# Fitting a minibinder to a Mob1/phocein family protein

This site on a Mob1/phocein family protein from Suessiales poses a problem of mixed chemistry. Its helices and loops place aromatic and aliphatic side chains beside charged groups and exposed backbone. A binder has to cover the nonpolar surface while offering partners to the polar groups that it takes away from water.

Target sequence: MAQMAPPMDNVTISKHTMTCHPHNGGTLQQHLEADETLQTADVRESVKKPHGVDEATWIATQTRTIFEEVVRVVSFIEDICTEETCKTMCAGKCVVYSWAQEDNMKPVRLSAPQYMRQLIDWAHCKLNDEAIMPTNGGAMPKNLKDNLSQILRRLFRVYAHAYLHHFQPIHDCGAEAHVNCMFKHFLFFVLEFKLVGMEDMLPLAALIKKFKEAADAEKKPKYAQ

Starting binder, 63 residues: MKEYMIKKQLKPYLIIAKKQSGKKEVSVEEFVEFIKQESPSFYDILKKYNIDEEKVKKLLEEI

Predicted structure:
Amino acid sequence: MAQMAPPMDNVTISKHTMTCHPHNGGTLQQHLEADETLQTADVRESVKKPHGVDEATWIATQTRTIFEEVVRVVSFIEDICTEETCKTMCAGKCVVYSWAQEDNMKPVRLSAPQYMRQLIDWAHCKLNDEAIMPTNGGAMPKNLKDNLSQILRRLFRVYAHAYLHHFQPIHDCGAEAHVNCMFKHFLFFVLEFKLVGMEDMLPLAALIKKFKEAADAEKKPKYAQ
Amino acid sequence: MKEYMIKKQLKPYLIIAKKQSGKKEVSVEEFVEFIKQESPSFYDILKKYNIDEEKVKKLLEEI
């Protein structure tokens, strides 16, 4: 019998108790039909490490790009994700995120906009910390993947909140195709390098399954249908 | 929009190409050859979406 891992990184799971209104009226199925971006299988292919490049350098560089994409997602919802609409940082009805910048600090509940501001500032500092990501040509630290995994695990929470609480406004402002492509980039990157496990991405499990199936379907030869 | 998403992926490749060459600047020809040699599948994606060297040059100027 496998041991239960402790609660992951200040996540609280409560059955049927919410302080946030997750429903916004639209459906995820409608949002998956945008066709002005790369095909899903092409996004999955694009995250694979090029030949001759060490894995640590590739992962570090991709993580910086993914961070910039998350900042852009926050900008798409900043007008509608407010202290009044999102008094706590949630992902659906059952998941609440608490914030602790350092492990020795007590986790606190923040509003979603406060949470995302803290997360972006924290991730920016981590990605520019020479001890985590050296810029001087030295060897990458042995704990690089652990540090980047922590950053990426927290960055996922922006996608979870945006999809579950604000996707109709994202669709209405024409950003749906961008957000879907950015999340596919995040998703296939973290899966390829095993940086974030499904236990941290459960709030979007149905969407993740759909994107994985889409990529698999696109790789099948058309004559074999 | 396809160009935007490809541009975002060009940035990681450019950072790596500069690092491996030791140069502050890498010509567009050198960069595309780096992509072709190091990631044939990504090069095929560029071709699939009609991103030639002149388009790569334009996209890099936007970074």
């Amino acid at each position: 019998m496998a041991q239960m891992a402790p609660p992951m990184d200040n996540v609280t799971i409560s059955k049927h108790t919410m302080t946030c209104h997750p429903h916004n009226g639209g459906t995820l199925q409608q949002h998956l039909e945008a066709d002005e971006t790369l095909q899903t299988a092409d996004v999955r292919e694009s995250v694979k490490k090029p030949h001759g490049v060490d894995e640590a350098t590739w992962i570090a560089t991709q993580t910086r790009t993914i961070f910039e994409e998350v900042v852009r997602v926050v900008s798409f919802i900043e007008d509608i994700c407010t202290e009044e609409t999102c008094k706590t940082m949630c992902a659906g009805k059952c998941v609440v995120y608490s914030w602790a910048q350092e492990d020795n600090m007590k986790p606190v509940r923040l509003s979603a906009p406060q949470y995302m501001r803290q997360l972006i500032d924290w991730a920016h500092c981590k990605l520019n910390d020479e001890a985590i990501m050296p810029t001087n040509g030295g060897a990458m630290p042995k704990n690089l993947k652990d540090n980047l995994s922590q950053i990426l695990r927290r960055l996922f929470r922006v996608y979870a909140h945006a999809y579950l609480h604000h996707f109709q406004p994202i669709h209405d402002c024409g950003a749906e195709a961008h957000v879907n492509c950015m999340f596919k980039h995040f998703l296939f990157f973290v899966l390829e390098f095993k940086l974030v496990g499904m236990e941290d991405m459960l709030p979007l499990a149905a969407l993740i399954k759909k994107f994985k199936e889409a990529a698999d379907a696109e790789k099948k030869p058309k004559y074999a249908q | 929009m396809k160009e935007y998403m490809i541009k975002k992926q060009l940035k990681p490749y450019l950072i790596i190409a500069k690092k491996q060459s030791g140069k502050k600047e890498v010509s567009v020809e050198e960069f595309v050859e780096f992509i072709k040699q190091e990631s044939p599948s990504f090069y095929d994606i560029l071709k699939k979406y009609n991103i030639d060297e002149e388009k790569v040059k334009k996209l890099l100027e936007e970074i």

All structures and outcomes here are computed rather than measured, with each effect drawn from a comparison of predicted interfaces. Every design is made from the best one so far, called the reference, and judged against it. Mutations always refer to the binder.

## The helical face and the loop beside it

The first design carries F42N. In the starting binder, F42 of helix 3 rests against target S46. The F42N variant looks like a far worse binder than the reference in the prediction, and it is dropped. It has no reliable placement on the target, so its contacts cannot be read. A small polar amide probably cannot replace the ring's packing, whether against the target or within the binder.

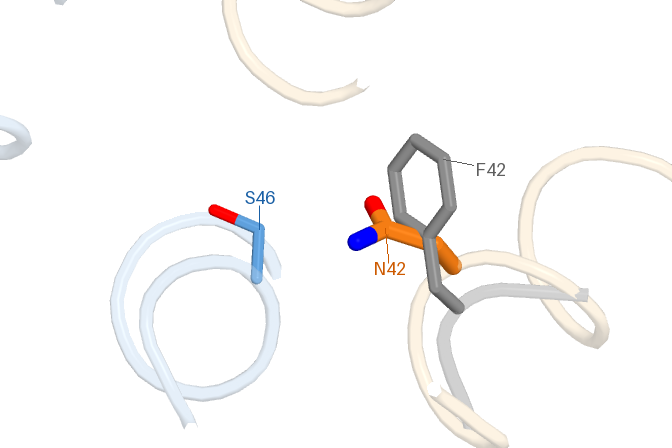
F42N laid onto the earlier pose near target S46, with the old side chain gray, the new one orange and target residues blue. The close-ups each come from a single predicted structure, whose polar contacts are dashed; the description keeps to bonds found in a majority of the models.

Y4E changes a helix 1 tyrosine that lies against target R72 and H178 and hydrogen-bonds to the arginine. Of the two, reference and variant, the better predicted binder is the variant, so Y4E is carried forward. E4 forms a salt bridge with target R72. This charge pair plausibly outweighs the lost ring packing, even though binder K8 now sits close to the same positive arginine.

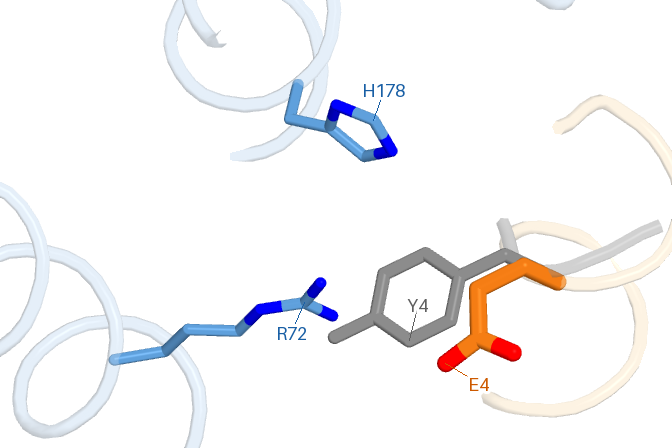
Y4E with target R72 and H178.

The next design combines K11R, E38F and P40I. Binder K11 forms a salt bridge with target E68, while binder E38 bonds backbone to backbone with target H51, a loop residue that binder P40 grazes. For this binder, the combination is predicted to hinder binding greatly, and it is discarded. No dependable bound arrangement emerges, and the loss cannot be assigned to any single mutation.

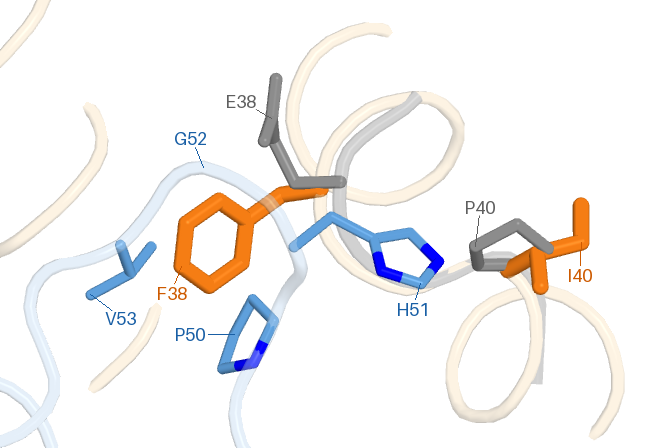
E38F and P40I laid onto the earlier pose, with target P50, H51, G52 and V53.

P12V replaces a helix 1 proline that only brushes target W58, T61, Q62 and T65. There is reason to expect that P12V makes binding much weaker, so the reference stands. The binder adopts a different pose, with V12 against target H185. Valine thus does not simply fill the space around the proline, though the contacts do not explain why the binder moves.

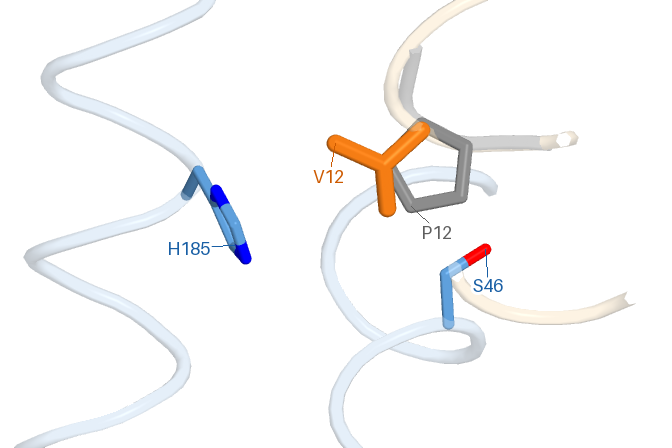
P12V with target S46 and H185, the old binder laid onto the new pose.

E38S alters the helix 2 residue whose backbone hydrogen-bonds to that of target H51. As modelled, the E38S variant looks like a better binder than the reference, and it takes over that role. S38 keeps the backbone bond, and binder Q20 regains a hydrogen bond to the backbone of target G52 seen in the starting design. A small, neutral side chain may let the binder settle more closely against this loop.

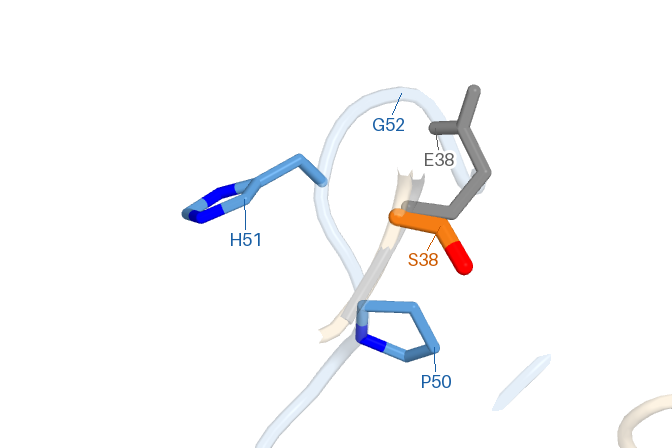
E38S with target P50, H51 and G52.

## Along helix 1 and across to helix 3

With Y4E and E38S in place, the next design adds K8L, Y13M and F34W. Binder K8 forms a salt bridge with target E69 near R72, binder Y13 lies against target P50 and W58, and binder F34 skims target V53. Between reference and variant, neither is predicted to be the better binder, and the reference stays.

L8 touches target E69 without a charge pair, M13 retains target W58, and W34 reaches target P50, which binder S39 releases. Binder P12, I16 and P40 also gain packing. Gains and losses may cancel, so an unchanged outcome does not show that each mutation is harmless.

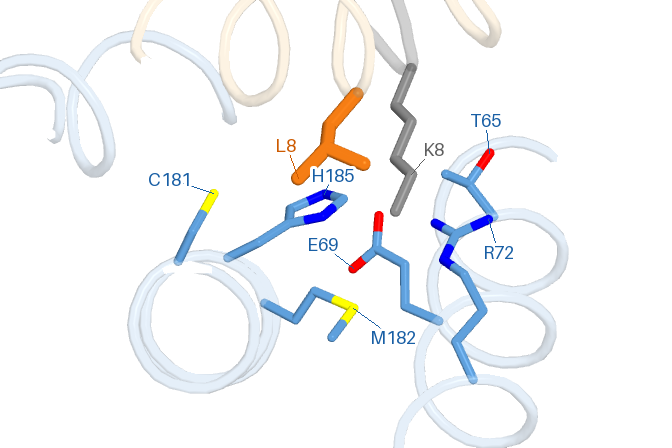
K8L with nearby target residues, including T65, E69 and R72.

K8R and Y13W revisit the positions facing target E69, P50 and W58, together with I45F, whose isoleucine rests on target D42 and E45. For this binder, the set is computed to hinder binding severely, and it is not kept. R8 holds the salt bridge and adds target M182, W13 keeps the same partners, and F45 meets target L38 and D42. However, binder Q9 and F42 lose their packing against target S46, and binder S39 leaves target P50. The larger side chains may together prop the surfaces apart.

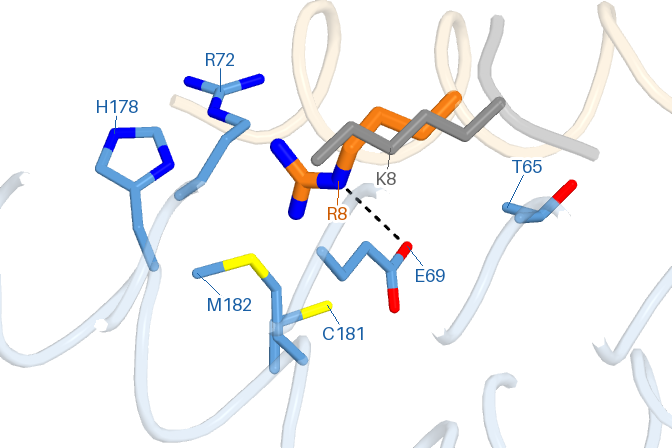
K8R with nearby target residues, including E69, R72 and M182.

I15F enlarges a helix 1 residue that touches target T61. There is reason to expect that I15F makes binding neither stronger nor weaker, and isoleucine is retained. The ring reaches target T57 as well as T61. The added contact may be too peripheral to contribute much.

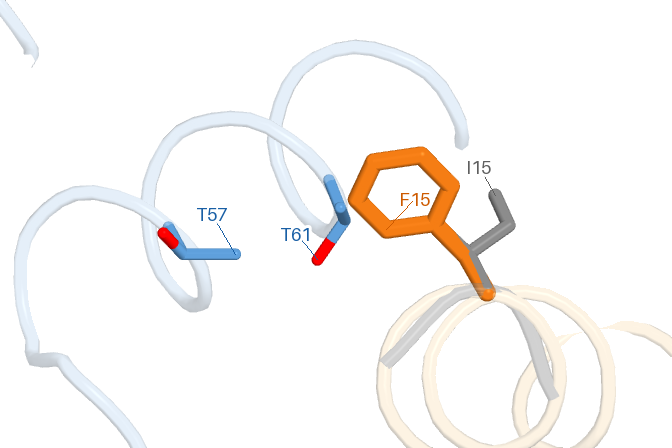
I15F with target T57 and T61.

## Helix 3 and the acidic patch

M5Y, K48T and Y49V come as a group. Binder M5 sits against target L38 and C181. Binder K48 forms a salt bridge with target D42 and a hydrogen bond with target Q39. Binder Y49 lies on target L38 and D42 while hydrogen-bonding to D42 and the Q39 backbone. In the prediction, this variant looks like a far worse binder than the reference, which is kept. It cannot be placed with confidence. Shortening the polar side chains could dismantle the network around target D42, but the tyrosine at position 5 may also contribute.

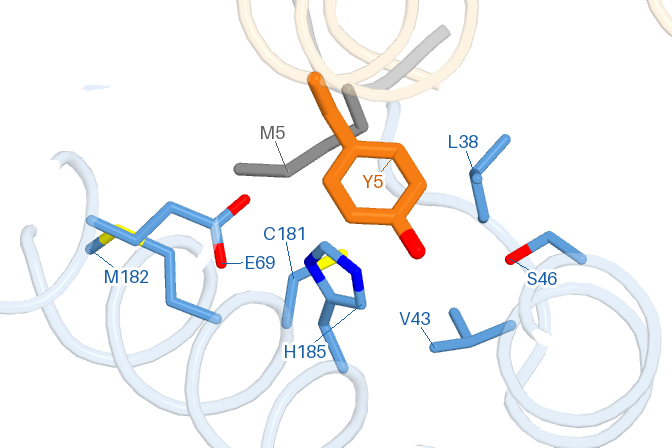
M5Y laid onto the earlier pose, with target residues including L38, C181 and H185.

Another design joins Q20S, F42I and I45V. Binder Q20 bonds to the backbone of target G52, binder F42 touches target S46, and binder I45 covers target D42 and E45. Of the two designs, the reference is the better predicted binder by a wide margin. The variant yields no trustworthy pose. Each new side chain is smaller, so lost reach and packing are a reasonable guess, although the individual effects are unknown.

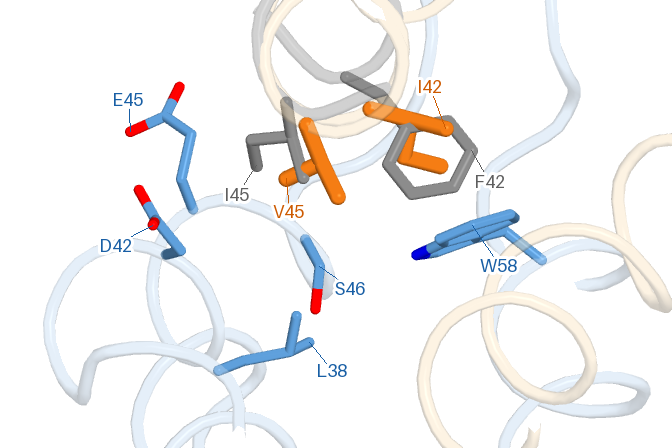
I45V and F42I laid onto the earlier pose, with target residues including D42, E45 and S46.

Y49F removes just the hydroxyl from the tyrosine that contacts target L38, Q39 and D42. For this binder, Y49F is predicted to hinder binding greatly, so tyrosine stays. F49 still touches target L38, but the hydrogen bonds to target Q39 and D42 disappear, and binder M1, Q9 and S39 lose packing elsewhere. This clean comparison suggests that the hydroxyl helps to seat the wider interface.

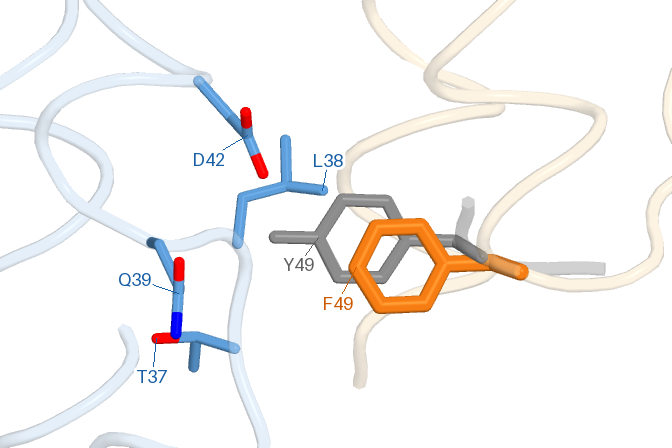
Y49F with target T37, L38, Q39 and D42.

## The ends of helix 1

Q20L puts a nonpolar side chain where glutamine hydrogen-bonds to the backbone of target G52. The mutation is expected to make binding much weaker, and it is dropped. The pose shifts, bringing L20 against target H178, while binder M1 loses target E36 and H178. Leucine has no side-chain group to offer a backbone hydrogen bond, and it may favor a different patch instead.

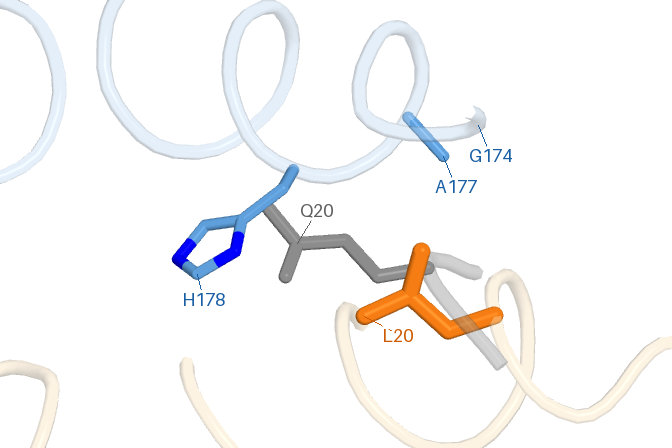
Q20L with target G174, A177 and H178, the old binder laid onto the new pose.

At the other end of the helix, K2L replaces a lysine that leans on target E36 and L38 and shares a backbone hydrogen bond with E36. The modelled variant looks like neither a better nor a worse binder than the reference, so lysine remains. L2 preserves those contacts, although binder M1 loses target E36 and binder I6 loses target L38. The position seems to work through its backbone and aliphatic carbons, which either residue supplies.

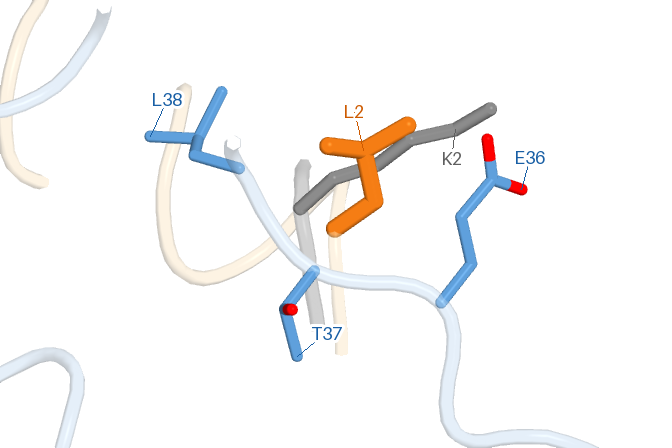
K2L with target E36, T37 and L38.

## Charge pairs and neighboring packing sites

K8R, Y13F and Y49F are made together. In the reference, binder K8 pairs with target E69, binder Y13 covers target P50 and W58, and binder Y49 bonds to target Q39 and D42. Of the two, the better computed binder is by far the reference. R8 touches target E69 without a salt bridge, F13 keeps its packing, and F49 holds only target L38. Binder Q9 also loses its hydrogen bond to target H185. Since Y49F alone gives a large predicted loss, it could account for this one, leaving the other mutations hard to judge.

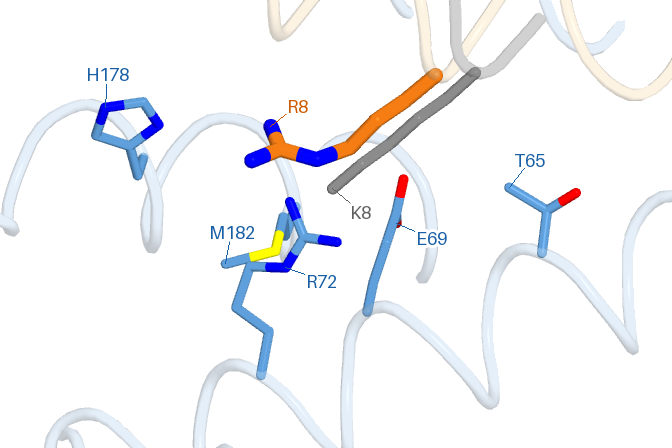
K8R with target T65, E69, R72, H178 and M182.

The next design combines K2L, E4Y and S38Y. Binder K2 and S38 make backbone hydrogen bonds with target E36 and H51 respectively, and binder E4 pairs with target R72. For this binder, the trio is predicted to hinder binding severely, and it is set aside. The backbone bonds survive, but Y4 only grazes target R72 and M182. Losing the salt bridge and the small residue at position 38 would fit the earlier single mutations, though their shares cannot be separated here.

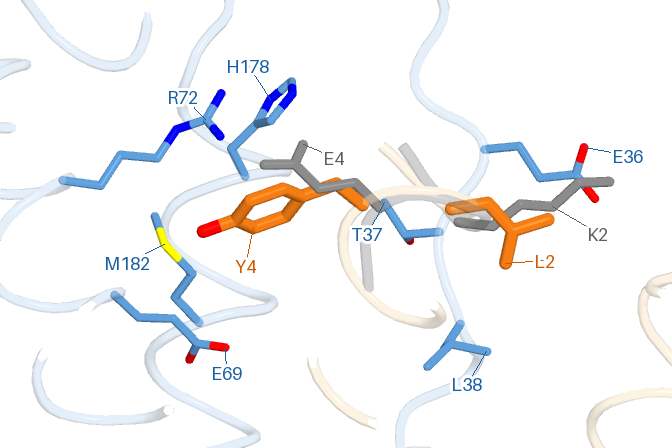
K2L and E4Y with target residues including E36, L38 and R72.

I45A trims the helix 3 side chain lying across target D42 and E45. There is reason to expect that I45A makes binding weaker, and the reference is unchanged. Alanine makes no lasting contact with the target, and binder M1, Q9 and S39 lose packing. Even acidic side chains have nonpolar carbons to pack against, and alanine is probably too short to reach them.

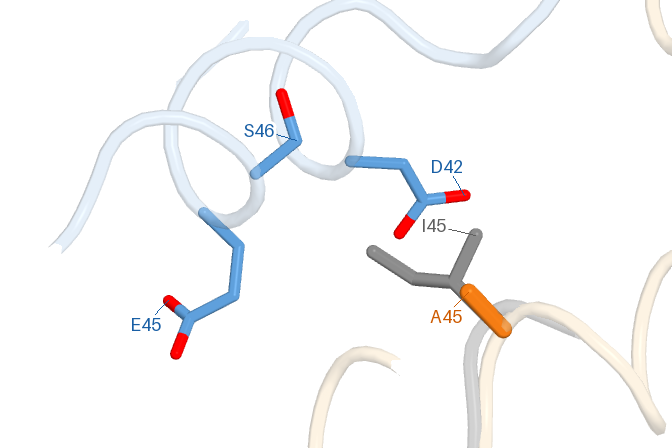
I45A with target D42, E45 and S46.

M5F, P12I and Q37K form another group. Binder M5 touches target L38 and C181, binder P12 skims target W58, T61, Q62 and T65, and binder Q37 brushes target H51. In the prediction, this variant looks like a better binder than the reference, and all three mutations are kept.

F5 retains the methionine's partners and adds target V43, S46 and H185. I12 packs against the residues that proline only skims, while K37 still hardly meets target H51. Binder K8 gains target T65, but the binder loses its K11 salt bridge, its Q20 hydrogen bond and the packing of Q9 against target S46. Fuller nonpolar packing at positions 5 and 12 is a likely explanation, yet no mutation is isolated. Given the result for the similar P12V, isoleucine may depend on its extra carbon or on the accompanying mutations.

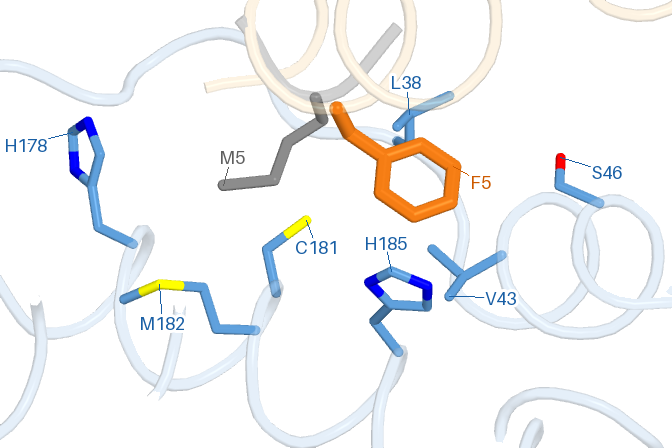
M5F with target residues including L38, V43, S46, C181 and H185.

## The interface as a whole

The best design overall carries Y4E, M5F, P12I, Q37K and E38S. It is predicted to bind far better than the starting design, and its interface is modelled with confidence.

Final sequence: MKEEFIKKQLKIYLIIAKKQSGKKEVSVEEFVEFIKKSSPSFYDILKKYNIDEEKVKKLLEEI

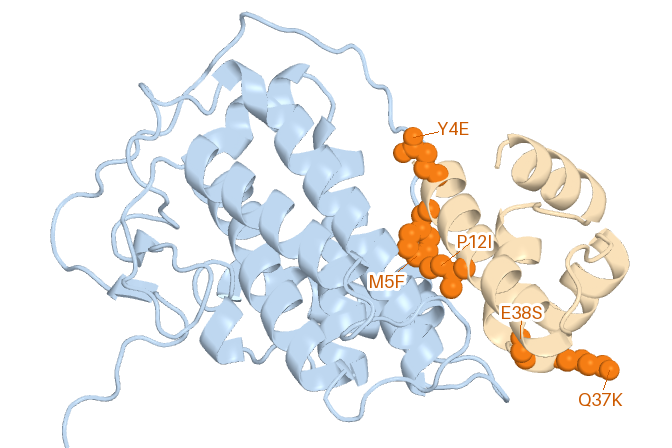
The final complex, with the target pale blue, the binder pale orange and side chains that differ from the start as orange spheres.

The predictions favor a binder whose helix 1 presents a well-filled nonpolar face: F5 between target L38, C181 and H185, and binder I12, Y13 and I16 around target W58. F5 and I12 are supported only as part of a group. Polar contacts flank this face, with binder K8 paired to target E69 and binder Q9 bonded to target Q62 and H185. Glutamate is preferred to tyrosine at binder position 4, although its salt bridge with target R72 is not evident in the final complex. At binder position 38, a small serine suits the backbone contact with target H51.

On helix 3, the predictions favor phenylalanine at 42, isoleucine at 45 and tyrosine at 49, whose hydroxyl works alongside binder K48 at target Q39 and D42. They argue against removing that hydroxyl, putting asparagine at 42, cutting position 45 to alanine, or introducing leucine at 20 or valine at 12 on its own. Bulk alone is no guide, since the favored design fills space while keeping the polar network around target D42 intact.